Designing a helical minibinder against Hcp from Bacteroidia

The chemical problem at this site was how to cover a greasy surface while accommodating the polar groups scattered across it. The target, the type VI secretion system needle protein Hcp, presented isoleucine, leucine and methionine side chains and a tyrosine ring, mixed with charged residues and exposed backbone. A binder had to meet all of these from a fairly rigid helical frame.

Target sequence: MFGHKCFLRIGELSDSSISGLYRDSYELLNCDFGFSQGVDSNGKAQTEVKGGSISVTFPNIPKNEMIEWMLKSNKLENGAIVICNSDDEPLEKILFEDAACIDMNIKYAQKGKSFTATQMVLQAKKIVVGENTLENRWKNL

Starting binder, 76 residues: GQLRRLYSLLRILERSIEDTDAEERRKKAAKKIIRKATLTARRLEEEGEEDEEIIEEIGLKAFSSFLSFVEEVENQ

The starting design used its first and third helices. On helix 1, Leu6, Leu9 and Ile12 covered the target's Ile67, Met70, Leu71, Met104 and Ile106, while Arg5 and Ser16 hydrogen-bonded to target backbone. Helix 3 ran from the target's Lys72, past Ile61, to Tyr108 and Gln110.

All structures here were modelled, and every verdict on binding was a prediction drawn from those models, with nothing measured. Each mutant carried one binder mutation and was compared with the parent sequence, meaning the best design up to that point.

1. V70L was predicted to be harmful. The binder's Val70, on helix 3, had rested against the target's Ile61 and Tyr108, and leucine reached the same residues. Elsewhere, the binder's Ile12 lost contact with target Ile106. The longer side chain may have nudged the helices off their seat, and valine stayed.

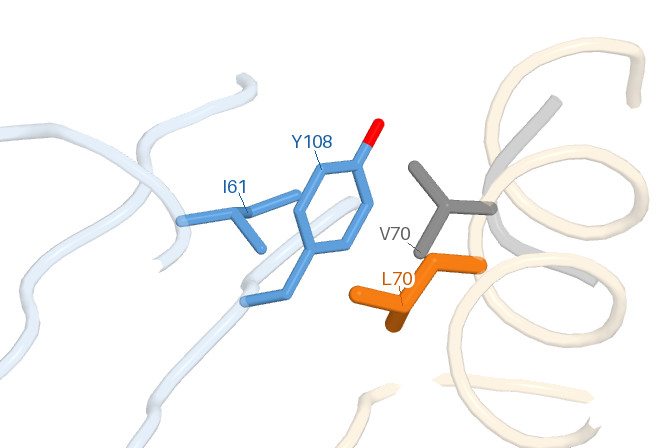
V70L beside the target's Ile61 and Tyr108, with the old side chain gray, the new one orange and target residues blue, as in all the close-ups. The close-ups each come from a single predicted structure, whose polar contacts are dashed; the discussion ignores those that don't recur across predictions.

2. With L13E, the mutant came out far behind in the prediction. Leu13, on helix 1, had only grazed the target's Ile106, yet glutamate left the binder without a reliable modelled placement. So light a contact hardly explained this. Perhaps the charge was poorly tolerated near a hydrophobic surface, or leucine supported the binder's own fold.

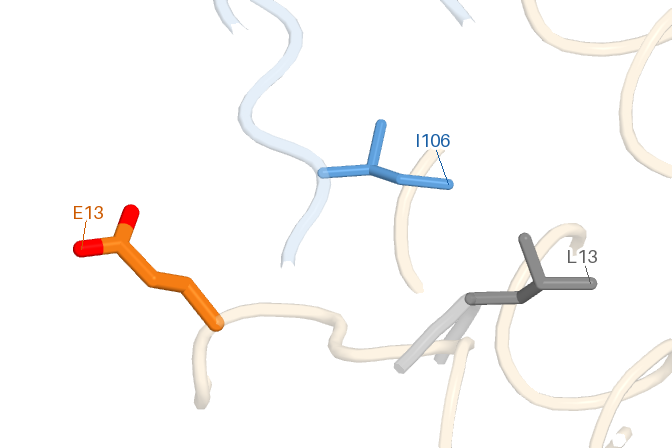
L13E laid onto the earlier design's pose, with the target's Ile106.

3. L9A was predicted to be very harmful. Leu9, also on helix 1, had lain against Ile67 and Leu71 of the target, and the alanine mutant could not be docked with confidence. A lone methyl group presumably left too much of that hydrophobic patch uncovered.

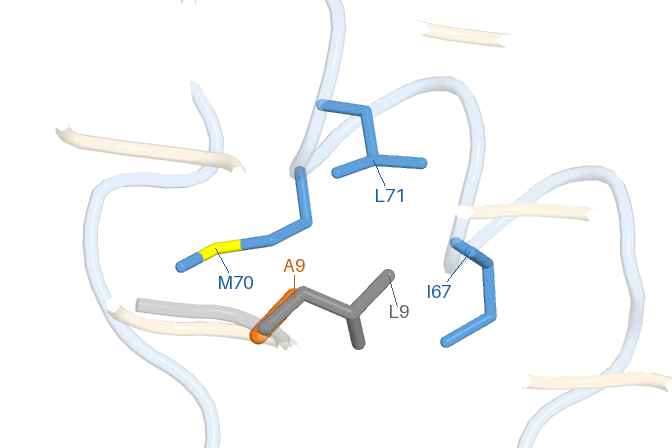
L9A with the target's Ile67, Met70 and Leu71.

4. The prediction put T20E far behind the parent sequence. In the loop after helix 1, both threonine and glutamate touched the target's Tyr108, and the mutant even added a hydrogen bond from binder Glu52 to target Ser73. The contacts did not account for the loss, though a charge beside the ring may have been costly to shield from water.

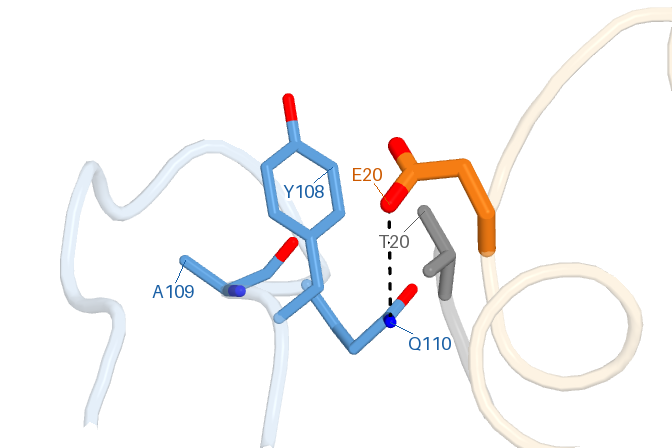
T20E near the target's Tyr108, Ala109 and Gln110.

5. E74M came out well behind in the prediction. Glu74, near the end of helix 3, had both leaned on the target's Tyr108 and hydrogen-bonded to it, whereas methionine only brushed it. The bond from binder Glu52 to target Ser73 appeared again, without rescuing the mutant. A carboxylate is a good partner for a tyrosine hydroxyl, and methionine was probably a poor stand-in.

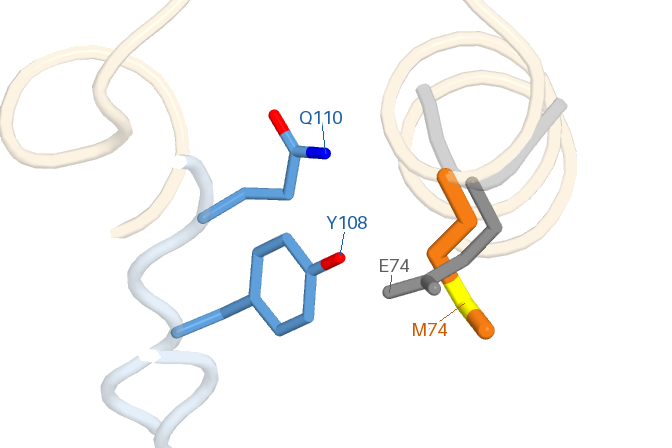
E74M with the target's Tyr108 and Gln110.

6. F63L was predicted to do great harm. From the middle of helix 3, Phe63 had spread across the target's Ile61, Pro62 and Ile67. With leucine, no trustworthy complex emerged. Both residues are hydrophobic, so the ring's size and flat shape were the likely difference.

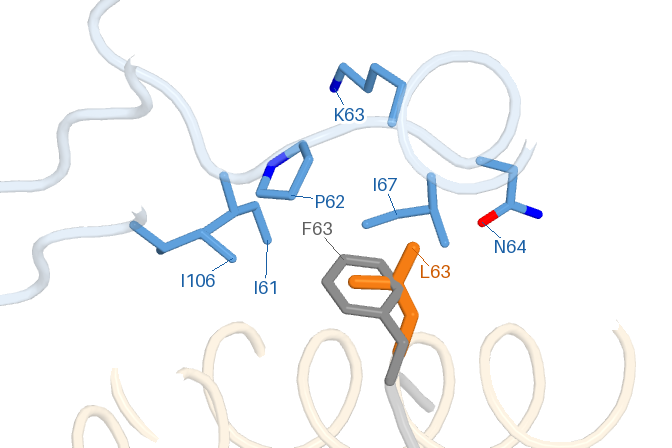
F63L among the target's Ile61, Pro62, Lys63, Asn64, Ile67 and Ile106.

7. V70M fell far behind in the prediction. Methionine kept valine's contacts with the target's Ile61 and Tyr108, but the binder's Glu74 lost its hydrogen bond to that tyrosine. Taken with the leucine mutant, this suggested a space suited to a compact side chain, where extra length disturbed other contacts.

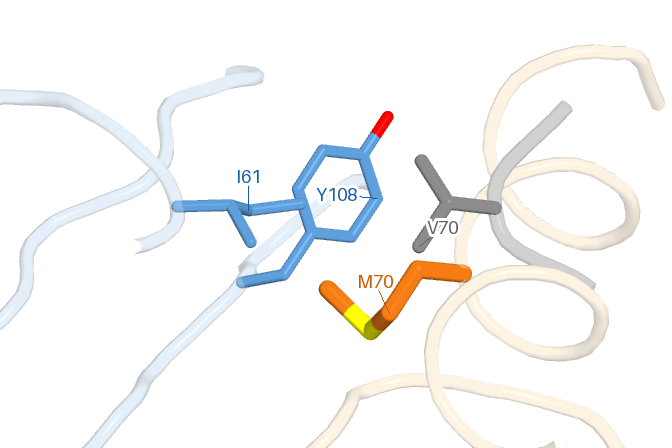
V70M beside the target's Ile61 and Tyr108.

8. For E74L, the predicted effect was strongly harmful. Leucine still packed against the target's Tyr108, but its side chain could not form glutamate's hydrogen bond. Keeping the packing was not enough, which pointed to the polar interaction as the valuable part.

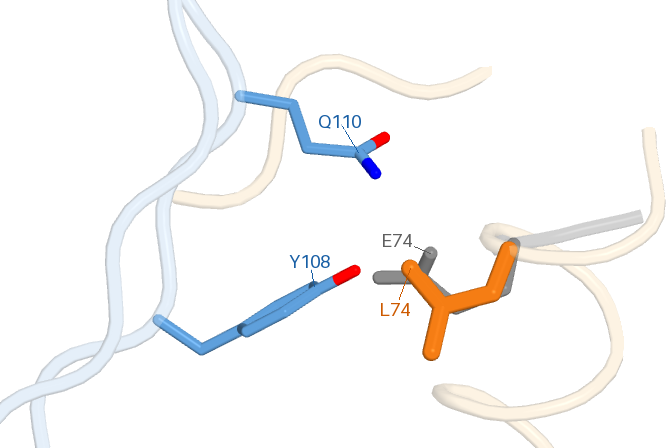
E74L with the target's Tyr108 and Gln110.

9. V73A came out behind in the prediction. Val73, on helix 3, had touched the target's Tyr108 and Gln110, and its backbone had hydrogen-bonded to Gln110. Alanine kept the packing partners but lost the bond. The smaller side chain may have held this end of the helix less snugly.

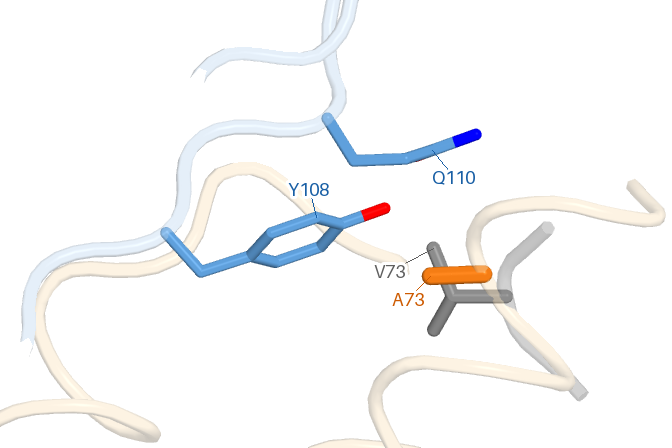
V73A against the target's Tyr108 and Gln110.

10. E74F was predicted to be very harmful. In place of glutamate's packing and hydrogen bond with the target's Tyr108, the model offered no dependable binding arrangement. An aromatic ring might in principle stack on a tyrosine, but like methionine and leucine it lacked the carboxylate. The parent sequence was still the starting design.

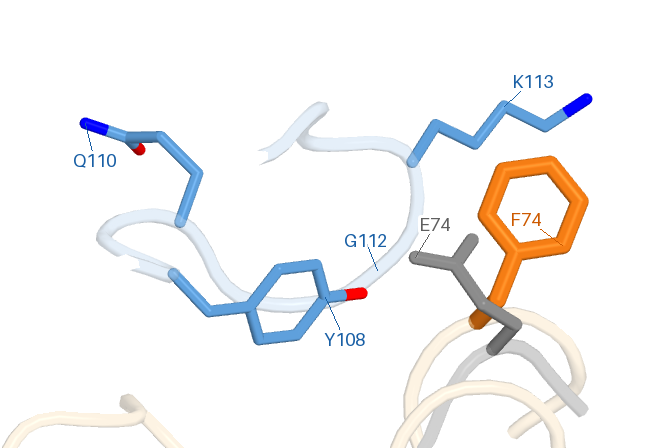
E74F near the target's Tyr108, Gln110, Gly112 and Lys113.

11. The prediction left F63V far behind. As with leucine, giving up the ring that covered the target's Ile61, Pro62 and Ile67 left the docking uncertain. Valine is shorter still, and probably could not span the patch.

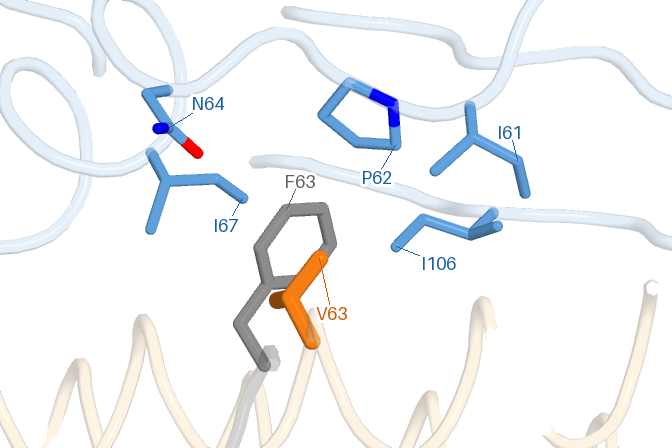
F63V among the target's Ile61, Pro62, Asn64, Ile67 and Ile106.

12. S16A was predicted to be helpful. Ser16, on helix 1, had hydrogen-bonded to the backbone of the target's Ile106, while alanine merely skimmed Tyr108. Nearby, the binder's Asp19 gained packing on target Ala109 and a backbone-to-backbone hydrogen bond with Gln110, and binder Arg5 shifted its packing from target Leu71 to Met70. Alanine favors helices, and removing the hydroxyl may have let this one settle into a better position. The mutant became the parent sequence.

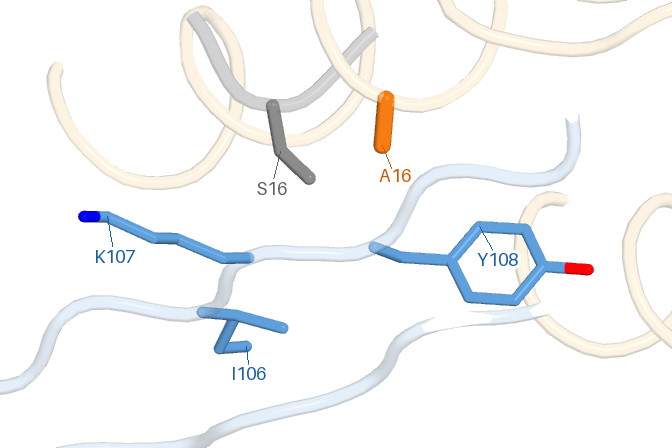
S16A beside the target's Ile106, Lys107 and Tyr108.

13. V73G came out far behind the new parent sequence in the prediction. Valine's packing on the target's Gln110 gave way to a backbone hydrogen bond. The binder's Asp19 lost its hold on target Ala109 and Gln110, and binder Leu9 left target Met70. New contacts from binder Arg5 to target Leu71 and from binder Leu67 to target Ile61 did not compensate. Glycine removed the side chain and probably loosened the helix too.

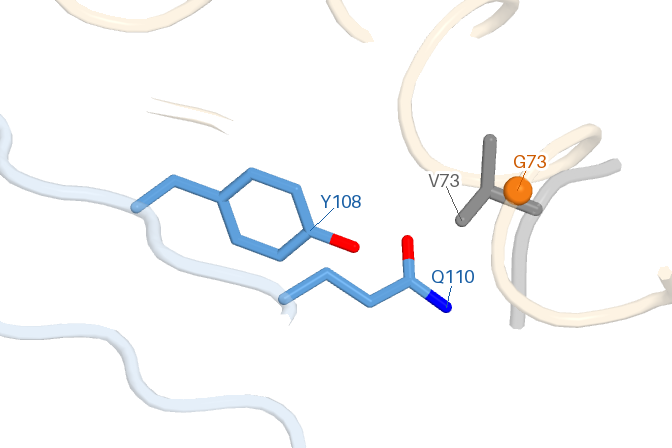
G73 in the V73G mutant, with the target's Tyr108 and Gln110.

14. E74L, now combined with Ala16, was again predicted to be very harmful. In this parent sequence, Glu74 hydrogen-bonded to the target's Ser114 as well as Tyr108. Leucine could do neither, and the model found no convincing pose, so the apparent need for a polar partner had survived the change on helix 1.

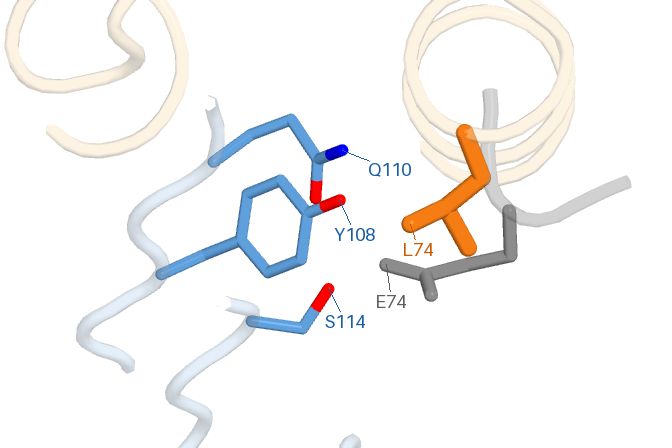
E74L with the target's Tyr108, Gln110 and Ser114.

15. The predicted effect of E56H was harmful. Glu56, on helix 3, had formed a salt bridge with the target's Lys72 while sitting near the like-charged Glu68. Histidine barely reached Glu68 and gave up the bridge, and the binder's Ile55 also lost Lys72. Farther away, contacts reshuffled, with binder Asp19 leaving target Ala109. The attraction had apparently been worth more than the repulsion cost.

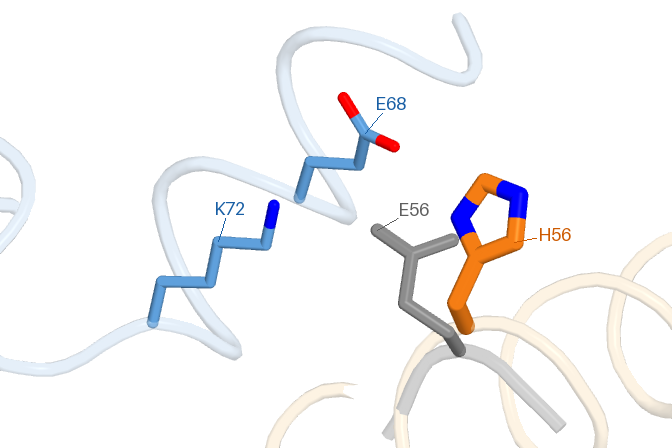
E56H with the target's Glu68 and Lys72.

16. F66L finished far behind in the prediction. Phe66, on helix 3, had packed against the target's Tyr108 in the parent sequence, and the leucine mutant had no credible modelled complex. Aromatic rings pack well together, and the smaller aliphatic group likely could not supply the same surface.

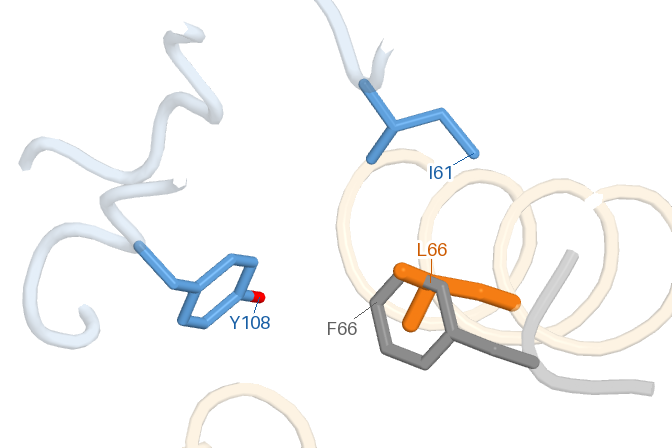
F66L near the target's Ile61 and Tyr108.

17. V73T was predicted to be harmful. Threonine has nearly valine's shape and still touched the target's Gln110. However, the binder's Asp19 and Asp21 lost backbone hydrogen bonds to that residue, Asp21 now packing against it, and Asp19 came off target Ala109. Together with alanine and glycine, this suggested that the position needed both valine's bulk and its nonpolar character.

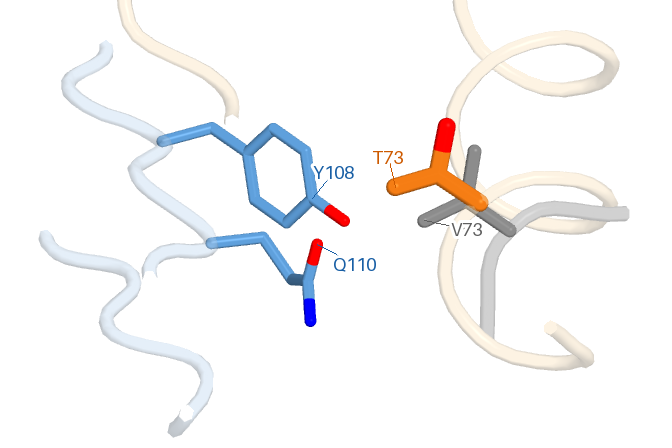
V73T against the target's Tyr108 and Gln110.

18. F63L, repeated with Ala16 present, came out far behind in the prediction once more. Here the ring had covered the target's Ile61 and Ile67, and leucine again left the binder's placement in doubt. The improvement on helix 1 did not seem to make the ring dispensable.

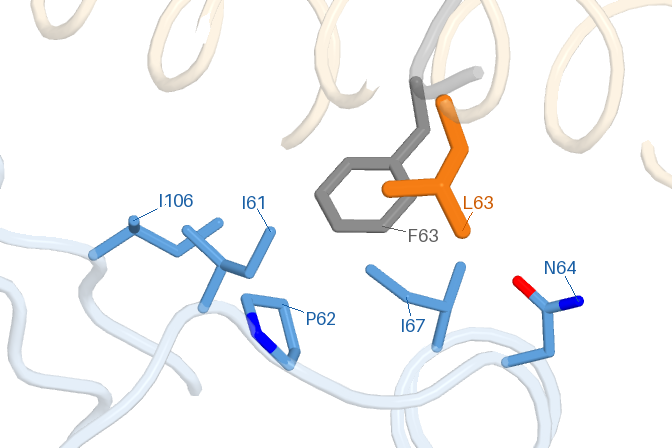
F63L among the target's Ile61, Pro62, Asn64, Ile67 and Ile106.

19. I12M came out ahead in the prediction. Ile12, on helix 1, had packed on the target's Ile106, whereas methionine lay against the neighboring Asn105. That exchange alone did not explain the gain, but an unbranched, flexible side chain may have fitted the strand more easily while also suiting the helix. The mutation was kept.

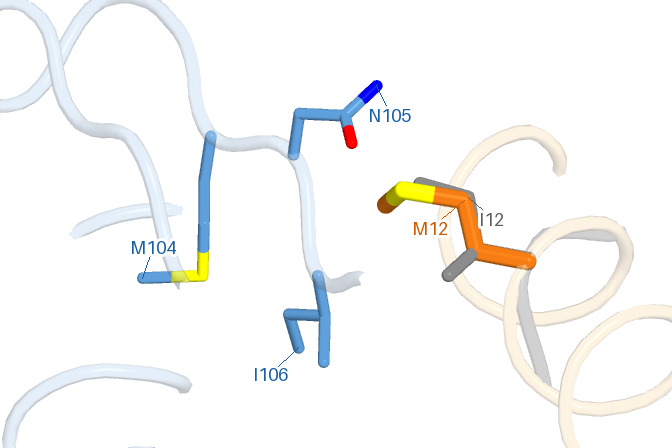
I12M along the target's Met104, Asn105 and Ile106.

The best design overall carried S16A and I12M. It came out far ahead of the starting design in the prediction, with a confidently modelled interface.

Final binder: GQLRRLYSLLRMLERAIEDTDAEERRKKAAKKIIRKATLTARRLEEEGEEDEEIIEEIGLKAFSSFLSFVEEVENQ

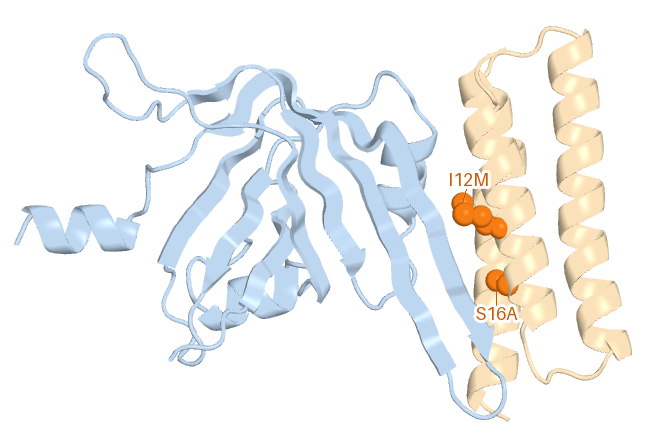
The whole final complex, with the target pale blue, the binder pale orange and the side chains that differ from the start shown as orange spheres.

For this target, the predictions favored a hydrophobic center with closely fitted side chains. That meant leucine at binder position 9 over the target's Ile67, Met70 and Leu71, phenylalanine at 63 over Ile61 and Ile67, and phenylalanine at 66 against Tyr108. Compact valines were preferred at binder positions 70 and 73, facing the target's Ile61, Tyr108 and Gln110. Along the target strand, helix 1 did best with flexible methionine at 12 and small, nonpolar alanine at 16.

At the edges, the predictions favored specific polar partners: binder Glu74 for the target's Tyr108 and Ser114, and binder Glu56 for its Lys72. The final model also had backbone hydrogen bonds from binder Asp19 and Asp21 to target Gln110, and bonds from binder Arg5 to the backbone of target Met70 and Cys101, although those binder positions were never mutated.

The changes to avoid, by these predictions, were shrinking Leu9 or either phenylalanine, lengthening Val70, making Val73 smaller or polar, putting glutamate at 13 or 20, giving up the salt bridge at 56, and trading Glu74 for a hydrophobic residue.